# A nanobody against the helix and strand of a sugar metabolism cluster protein

A tyrosine on a helix marks this site on the target, a sugar metabolism cluster protein. Acidic and basic side chains surround it, and a strand runs alongside. All structures and changes in binding described here come from computation, not measurement.

Target sequence: MADDDEGANLLIEVTKDFGETYAEVQAWAVPPSDRYPDGIKYSMQYGTTDGKTIIRYDNFPDHPGAAPHHKHLSNGKIEDIEFSGLEALYDRFKQEVRDHGEHW

Starting nanobody: EVQLVESGGGVVQPGGSLRLSCAASGFTVSDNVMYWYRQAAGIERELIASILSSGSTYYVDSVKGRFTISRDNSENTMYLQMNSLRAEDTGLYYCAALANRRGVFREYWGQGTLVTVSS

Predicted complex (target, then binder):
């Protein structure tokens, strides 16, 4: 049985440098499975260059109690997010990064 | 392979109108997310409008109601109709896309077209 990265094909790859912060968006087509039933895996991260996560959107299944699509906040909380496809989610993520004051 | 070329910039008086074009090659405009950005002198380049492949649009508050993003698949071109122009709209206008190259979507940028609104 394949792990998360076996059989994966990169779909989106965007990296932005804001100086002391950054954004990194990666998405993959993966074989559909119980972990990724729609065949999509992604991580959209906005953080500091010294390693602190400010916001991350992902659908990683390793967070008990979290919805399949969720965001991680800097205070450690996890919130549900709606998923209407990667395109809409990418645009929503960019907006949230801009709402933190970045010029993206 | 992917290329974005802006045109239609120029000098216009306050209250005037311009239509910017972004001719795309290497991808189909209606299948991808496309963006307009502007950069005024001395500030960072900022998003002003976007259009999703679905046709859904977004505008920042400062242009909402004055600017309209659209696209024409037969010309493979995105447009920005700018009405009621103000001095603060002066800047270099870029188009951008989240577009597929070699099977992977990445951001691509045009070279920019200059809009000057002089009072």
């Amino acid at each position: 049985m394949a792990d998360d990265d076996e059989g994966a094909n990169l779909l989106i790859e965007v990296t932005k440098d804001f100086g002391e912060t950054y954004a990194e968006v990666q998405a993959w087509a993966v074989p559909p499975s119980d972990r990724y039933p729609d065949g999509i895996k992604y991580s959209m991260q906005y953080g500091t260059t010294d390693g602190k996560t400010i916001i991350r959107y992902d659908n990683f299944p390793d967070h008990p109690g979290a919805a399949p699509h969720h965001k991680h906040l800097s205070n450690g909380k996890i919130e549900d997010i709606e998923f209407s496809g990667l395109e809409a989610l990418y645009d929503r993520f960019k907006q949230e990064v801009r709402d933190h004051g970045e010029h993206w | 392979e992917v290329q974005l070329v802006e045109s239609g910039g120029g000098v216009v008086q306050p209250g005037g109108s311009l239509r910017l074009s972004c001719a795309a090659s290497g991808f189909t405009v209606s299948d991808n997310v496309m963006y307009w950005y502007r950069q005024a002198a001395g500030i960072e380049r900022e998003l002003i409008a976007s259009i999703l492949s679905s046709g859904s649009t977004y505008y920042v508050d400062s242009v909402k109601g004055r600017f309209t993003i659209s696209r024409d698949n037969s010309e493979n071109t995105m447009y920005l109709q700018m009405n009621s122009l103000r001095a603060e709209d002066t800047g270099l206008y870029y188009c951008a896309a989240l577009a597929n190259r070699r099977g992977v979507f990445r951001e691509y940028w045009g070279q920019g077209t200059l809009v000057t609104v002089s009072s």

Numbering is sequential along each chain, not by an antibody scheme. The tyrosine is target Y90. The binder's CDR3 loop touches it and pairs with the target strand at L11 and E13, while CDR1 and CDR2 face helix residues E87 and D91.

## The strand and its neighbours

The first mutant changes S to Y at position 54 and R to K at position 106. The serine grazes target E87, and the arginine forms a salt bridge with target E13. With both changes, predicted binding weakens. K106 keeps the bridge and Y54 remains peripheral, so the contacts leave the loss unexplained.

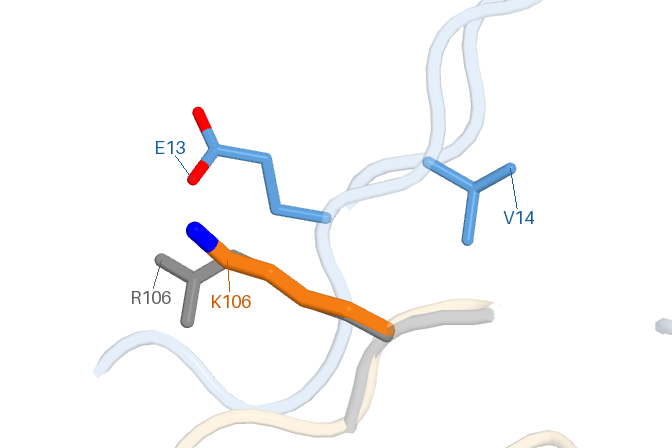
R to K at position 106 beside target E13 and V14, with the old side chain gray, the new one orange and target residues blue. Only one of the repeated predictions is pictured each time, with dashes for its possible hydrogen bonds; the discussion ignores those that don't recur across predictions.

Next come D to N at position 31, Y to L at 58 and F to I at 105. D31 and Y58 skim the helix, while F105 rests on target L11 and I12 and makes backbone hydrogen bonds with L11 and E13. In the model, this binder falls far behind the starting design. It docks differently, with I105 reaching target E87 and Y90. Losing the strand pairing may contribute.

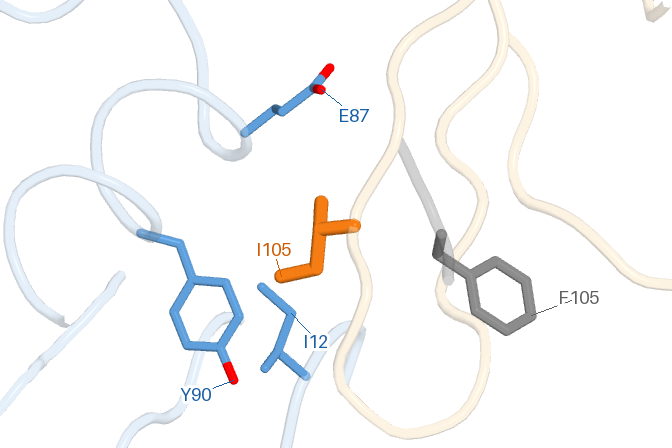
F to I at position 105 near target I12, E87 and Y90, with the old binder laid onto the mutant's pose.

Another mutant changes V to I at position 104 and F to L at 105, where the old residues together cover target L10, L11 and I12. The prediction makes weaker binding plausible. Backbone pairing survives, but L105 no longer lies against L11, suggesting that a ring fits here better.

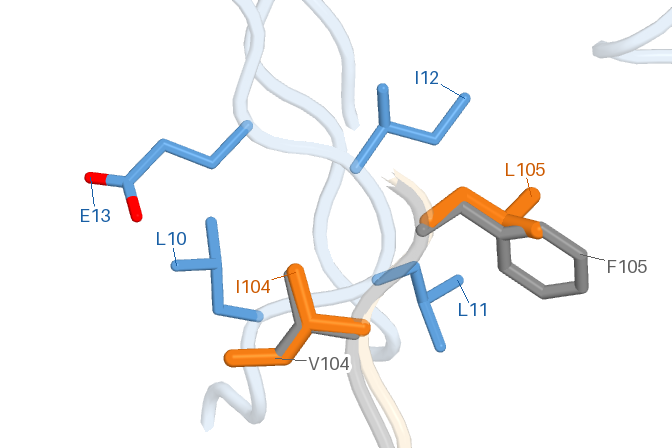
V to I at position 104 and F to L at 105, along target L10 to E13.

Changing L to E at position 52 and E to W at 107 involves both sides of the site. L52 lies against target E87 and D91. E107 forms salt bridges with target K16 and K94 and hydrogen bonds with Y90 and W104. Computed binding weakens sharply, and no reliable pose emerges. Removing an acid from beside lysines and adding one beside acids could both be costly.

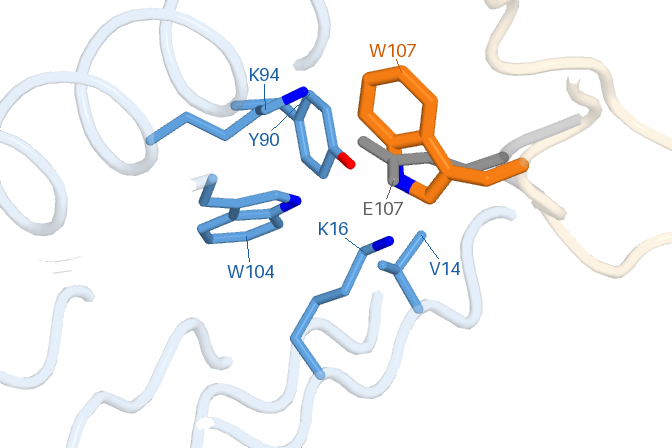
E to W at position 107, laid onto the earlier pose among target K16, Y90, K94 and W104.

## The helix face and the loops around it

Still from the starting design, Y changes to W at position 35 and Y to F at 58. Y35 hydrogen-bonds to target D91, and Y58 brushes Q95 and R98. The modelled binder appears to outbind its parent, and both changes are carried forward. W35 keeps the bond and adds packing against target Y90 and K94, F58 settles on Q95, and binder S50 gains a bond to D91. Fuller coverage of the helix probably helps, though neither change is tested alone.

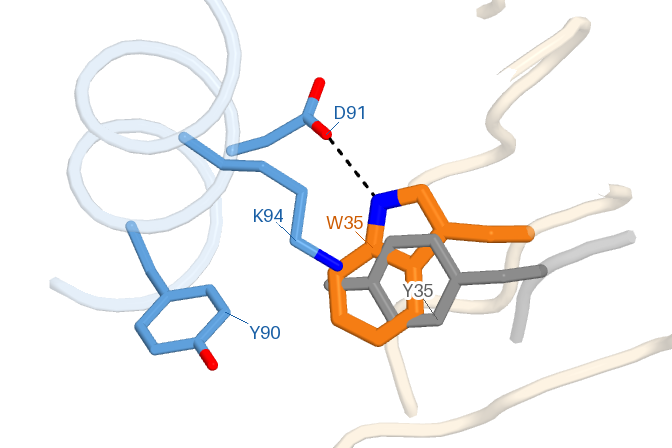
Y to W at position 35 beside target Y90, D91 and K94.

The next mutant changes V to S at position 33, L to S at 52 and R to G at 102. V33 and L52 cover target E87, with L52 also reaching A88 and D91, while R102 has no lasting contact. By prediction, it plausibly binds worse than the best design so far. S33 adds hydrogen bonds, but S52 hardly reaches the helix, and binder W35 and S50 lose their bonds to D91. The new polar contacts seem not to repay these losses.

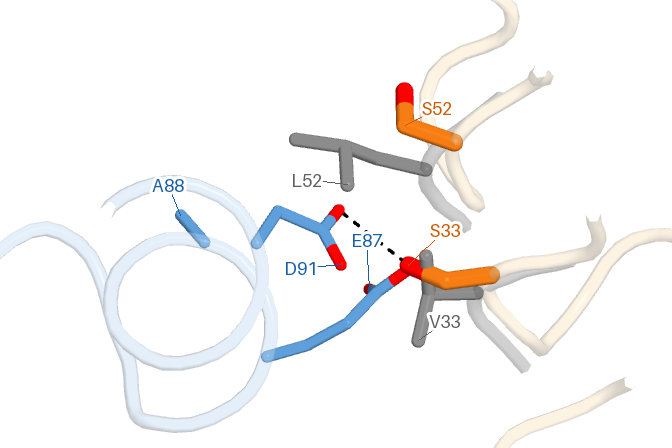
V to S at position 33 and L to S at 52, facing target E87, A88 and D91.

F changes to Y at position 58, which touches target Q95, and F to W at 105, which lies along the strand. With this pair, expected binding weakens. W105 preserves the pairing, but Y58 leaves the target and binder E107 loses target V14 and K16. The larger ring may shift CDR3, although position 58 could also be responsible.

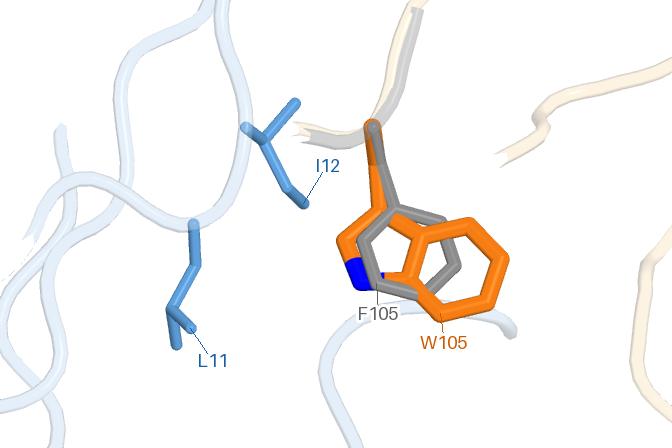
F to W at position 105 beside target L11 and I12.

Three changes follow: V to W at position 33, V to N at 104 and E to Y at 107. The old residues touch target E87, the L10 and I12 pair, and the Y90 region, respectively. The binder is predicted to underperform the best design so far. Its pose changes, leaving N104 without a partner and Y107 against target L11 and A29. Losing the glutamate's polar network may free the binder to move.

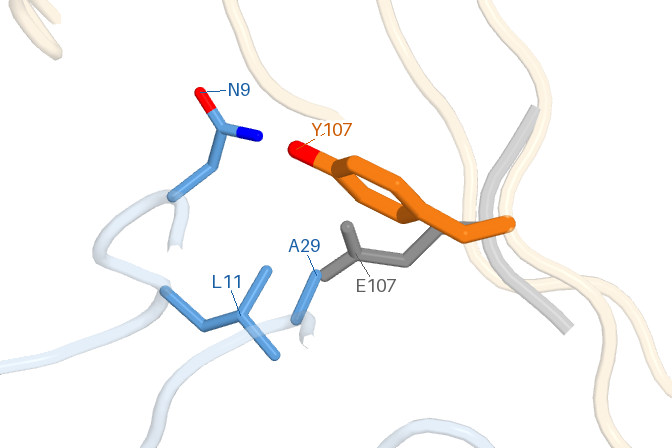
E to Y at position 107 near target N9, L11 and A29, with the old binder laid onto the mutant's pose.

## Around target Y90

S changes to T at position 53, L to I at 98 and F to Y at 105. S53 hydrogen-bonds to target E87, L98 leans on Y90, and F105 pairs with the strand. The calculation points to much weaker binding and gives no dependable pose. Threonine and isoleucine both branch near the backbone and might crowd the helix, but the cause is not isolated.

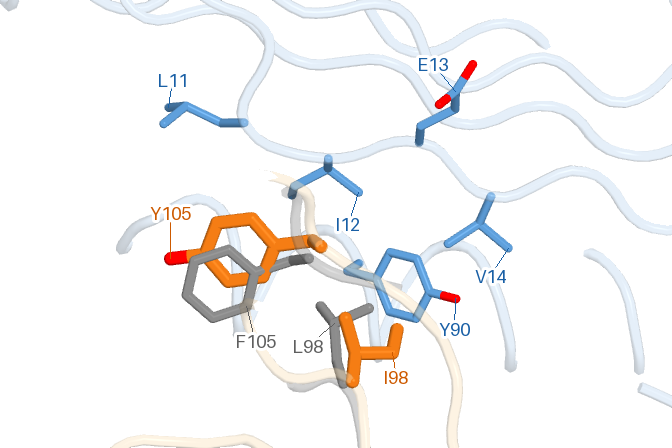
L to I at position 98 and F to Y at 105, laid onto the earlier pose near target I12, V14 and Y90.

A single change, L to F at position 98, replaces the side chain against target Y90. Predicted binding drops steeply, and the binder cannot be placed with confidence. The space probably suits leucine's shape and cannot accommodate a rigid ring.

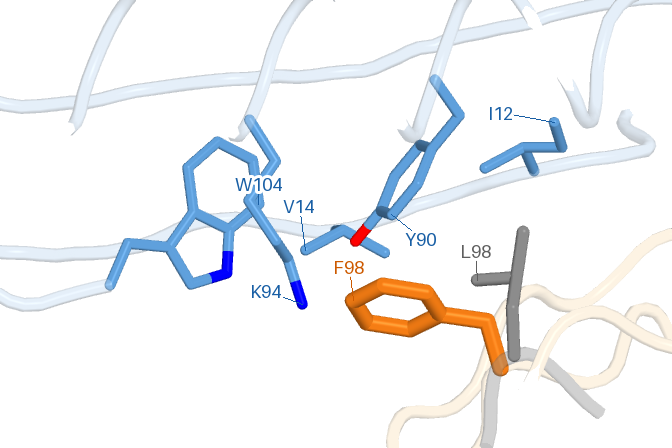
L to F at position 98, laid onto the earlier pose among target I12, V14, Y90 and K94.

V changes to L at position 33, where valine touches only target E87. With leucine in place, the modelled binder appears to outbind the best design so far, and the change is kept. L33 retains the backbone hydrogen bond to E87 and also reaches Y90 and D91. Its extra carbon likely fills a gap against the helix.

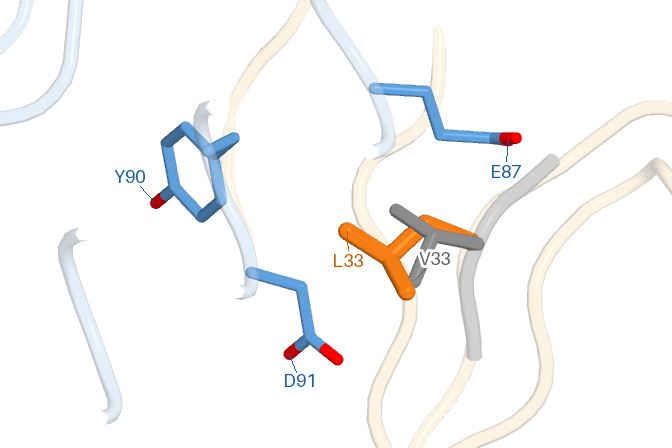
V to L at position 33 beside target E87, Y90 and D91.

The next mutant changes W to Y at position 35, N to P at 100 and F to Y at 105. W35 contacts target Y90, D91 and K94, N100 has no steady partner, and F105 follows the strand. Tighter binding is plausible from the prediction, and all three are carried forward. Y35 holds D91 and K94, Y105 keeps the pairing, and binder Y37 gains a bond to the backbone of target W104. P100 stays off the target and might stiffen CDR3, but the contacts do not clearly explain the gain.

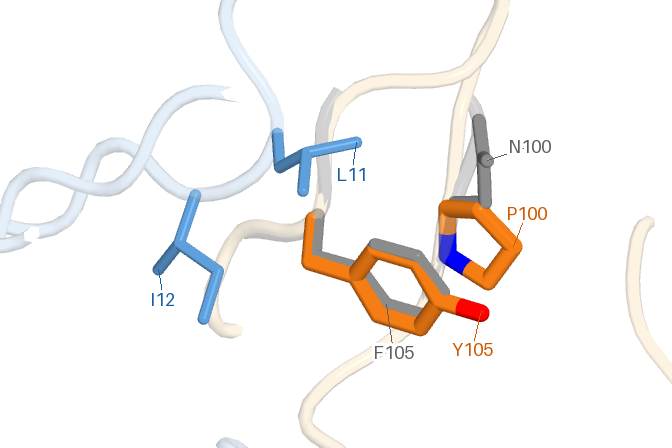
N to P at position 100 and F to Y at 105, with target L11 and I12.

## The charged residues flanking Y90

L changes to K at position 52, F to D at 58 and V to I at 104. L52 now rests on target E87 and A88, F58 grazes Q95, and V104 touches L10. Computed binding holds about steady, and the changes are not kept. K52 forms a salt bridge with target D91, D58 loses contact, and I104 stays on L10. The bridge may only repay the cost of stripping water from the charges.

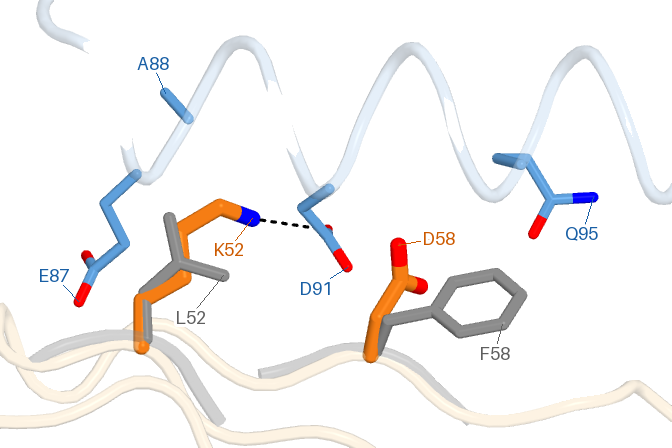
L to K at position 52 and F to D at 58, near target E87, A88, D91 and Q95.

Next, S changes to G at position 53, L to I at 98 and Y to L at 105, replacing partners of target E87, Y90 and the strand. The binder is expected to fall far short of the best design so far, and no trustworthy pose is found. Every mutant replacing L98 fares very poorly, which casts suspicion there, though the lost hydroxyl at 53 and ring at 105 may also matter.

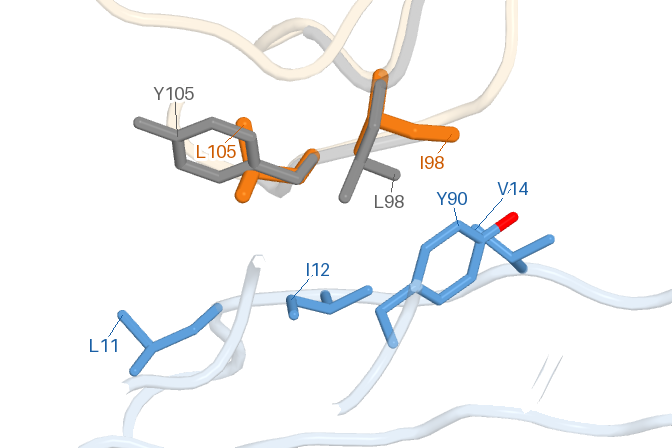
L to I at position 98 and Y to L at 105, near target L11, I12, V14 and Y90.

E changes to R at position 107, where glutamate hydrogen-bonds to target Y90 and W104 and pairs with K94. On prediction, this mutant plausibly binds far worse, with no settled pose. Arginine likely repels the lysine and cannot accept the same hydrogen bonds. The earlier aromatic replacements also lack the negative charge.

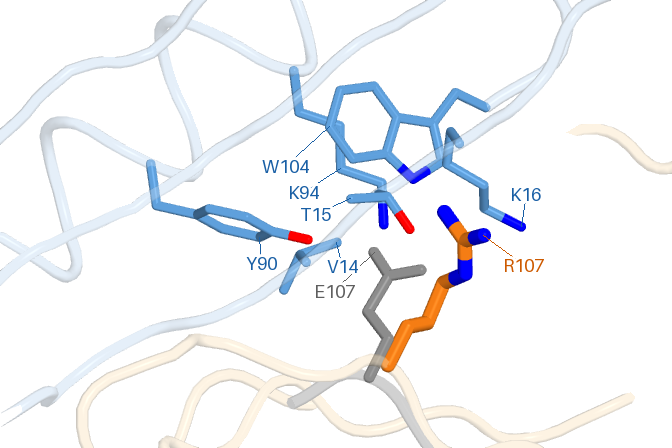
E to R at position 107, laid onto the earlier pose among target K16, Y90, K94 and W104.

L changes to Y at position 52, over target E87 and A88. Predicted binding is essentially unchanged, so leucine stays. Y52 hydrogen-bonds to target D91, but binder L33 loses its bond to E87 and its packing on D91. Gain and loss seem to cancel.

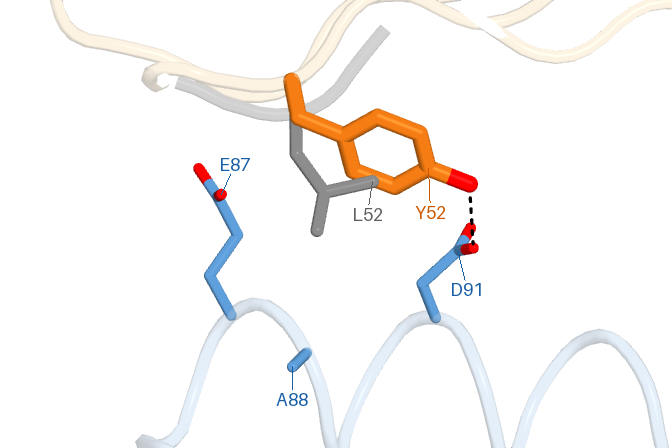
L to Y at position 52 beside target E87, A88 and D91.

N changes to L at position 32, which only brushes target E87. In the model, the binder appears to trail the best design so far. L32 remains marginal, and binder L52 loses target A88. The asparagine may help shape the loop, but direct contacts explain little.

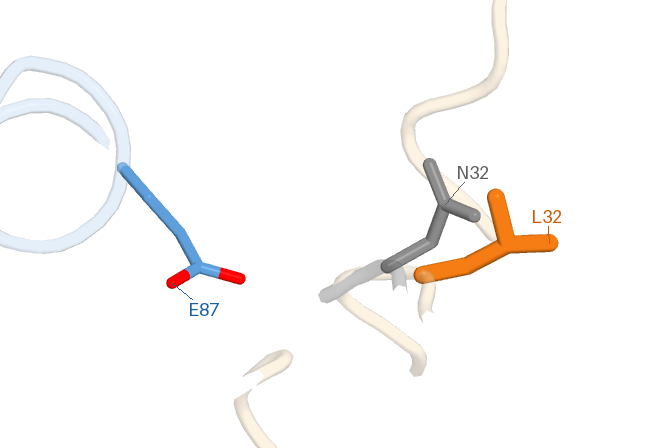
N to L at position 32 near target E87.

## The whole interface

The best design overall differs from the start by V to L at position 33, Y to F at 58, N to P at 100 and F to Y at 105. Its interface is modelled with confidence, and its predicted binding is far better than the starting design's.

Final nanobody: EVQLVESGGGVVQPGGSLRLSCAASGFTVSDNLMYWYRQAAGIERELIASILSSGSTFYVDSVKGRFTISRDNSENTMYLQMNSLRAEDTGLYYCAALAPRRGVYREYWGQGTLVTVSS

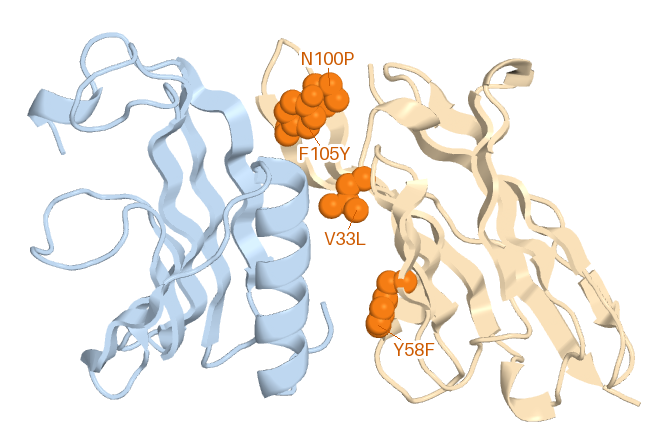
The final complex, with the target pale blue, the binder pale orange and side chains that differ from the start as orange spheres.

The predictions favor a binder that surrounds target Y90 with leucines at positions 33 and 98 and a glutamate at 107, which also engages target K94 and W104. Along the strand, they favor backbone pairing through tyrosine or phenylalanine at 105, with R106 facing target E13. Along the helix, the preferred designs offer an aromatic hydrogen-bond donor at 35 to target D91 and a serine at 53 to target E87, while position 52 tolerates several larger side chains. The predictions argue against reshaping L98, removing or reversing the charge at 107, and trading packed side chains for small polar ones.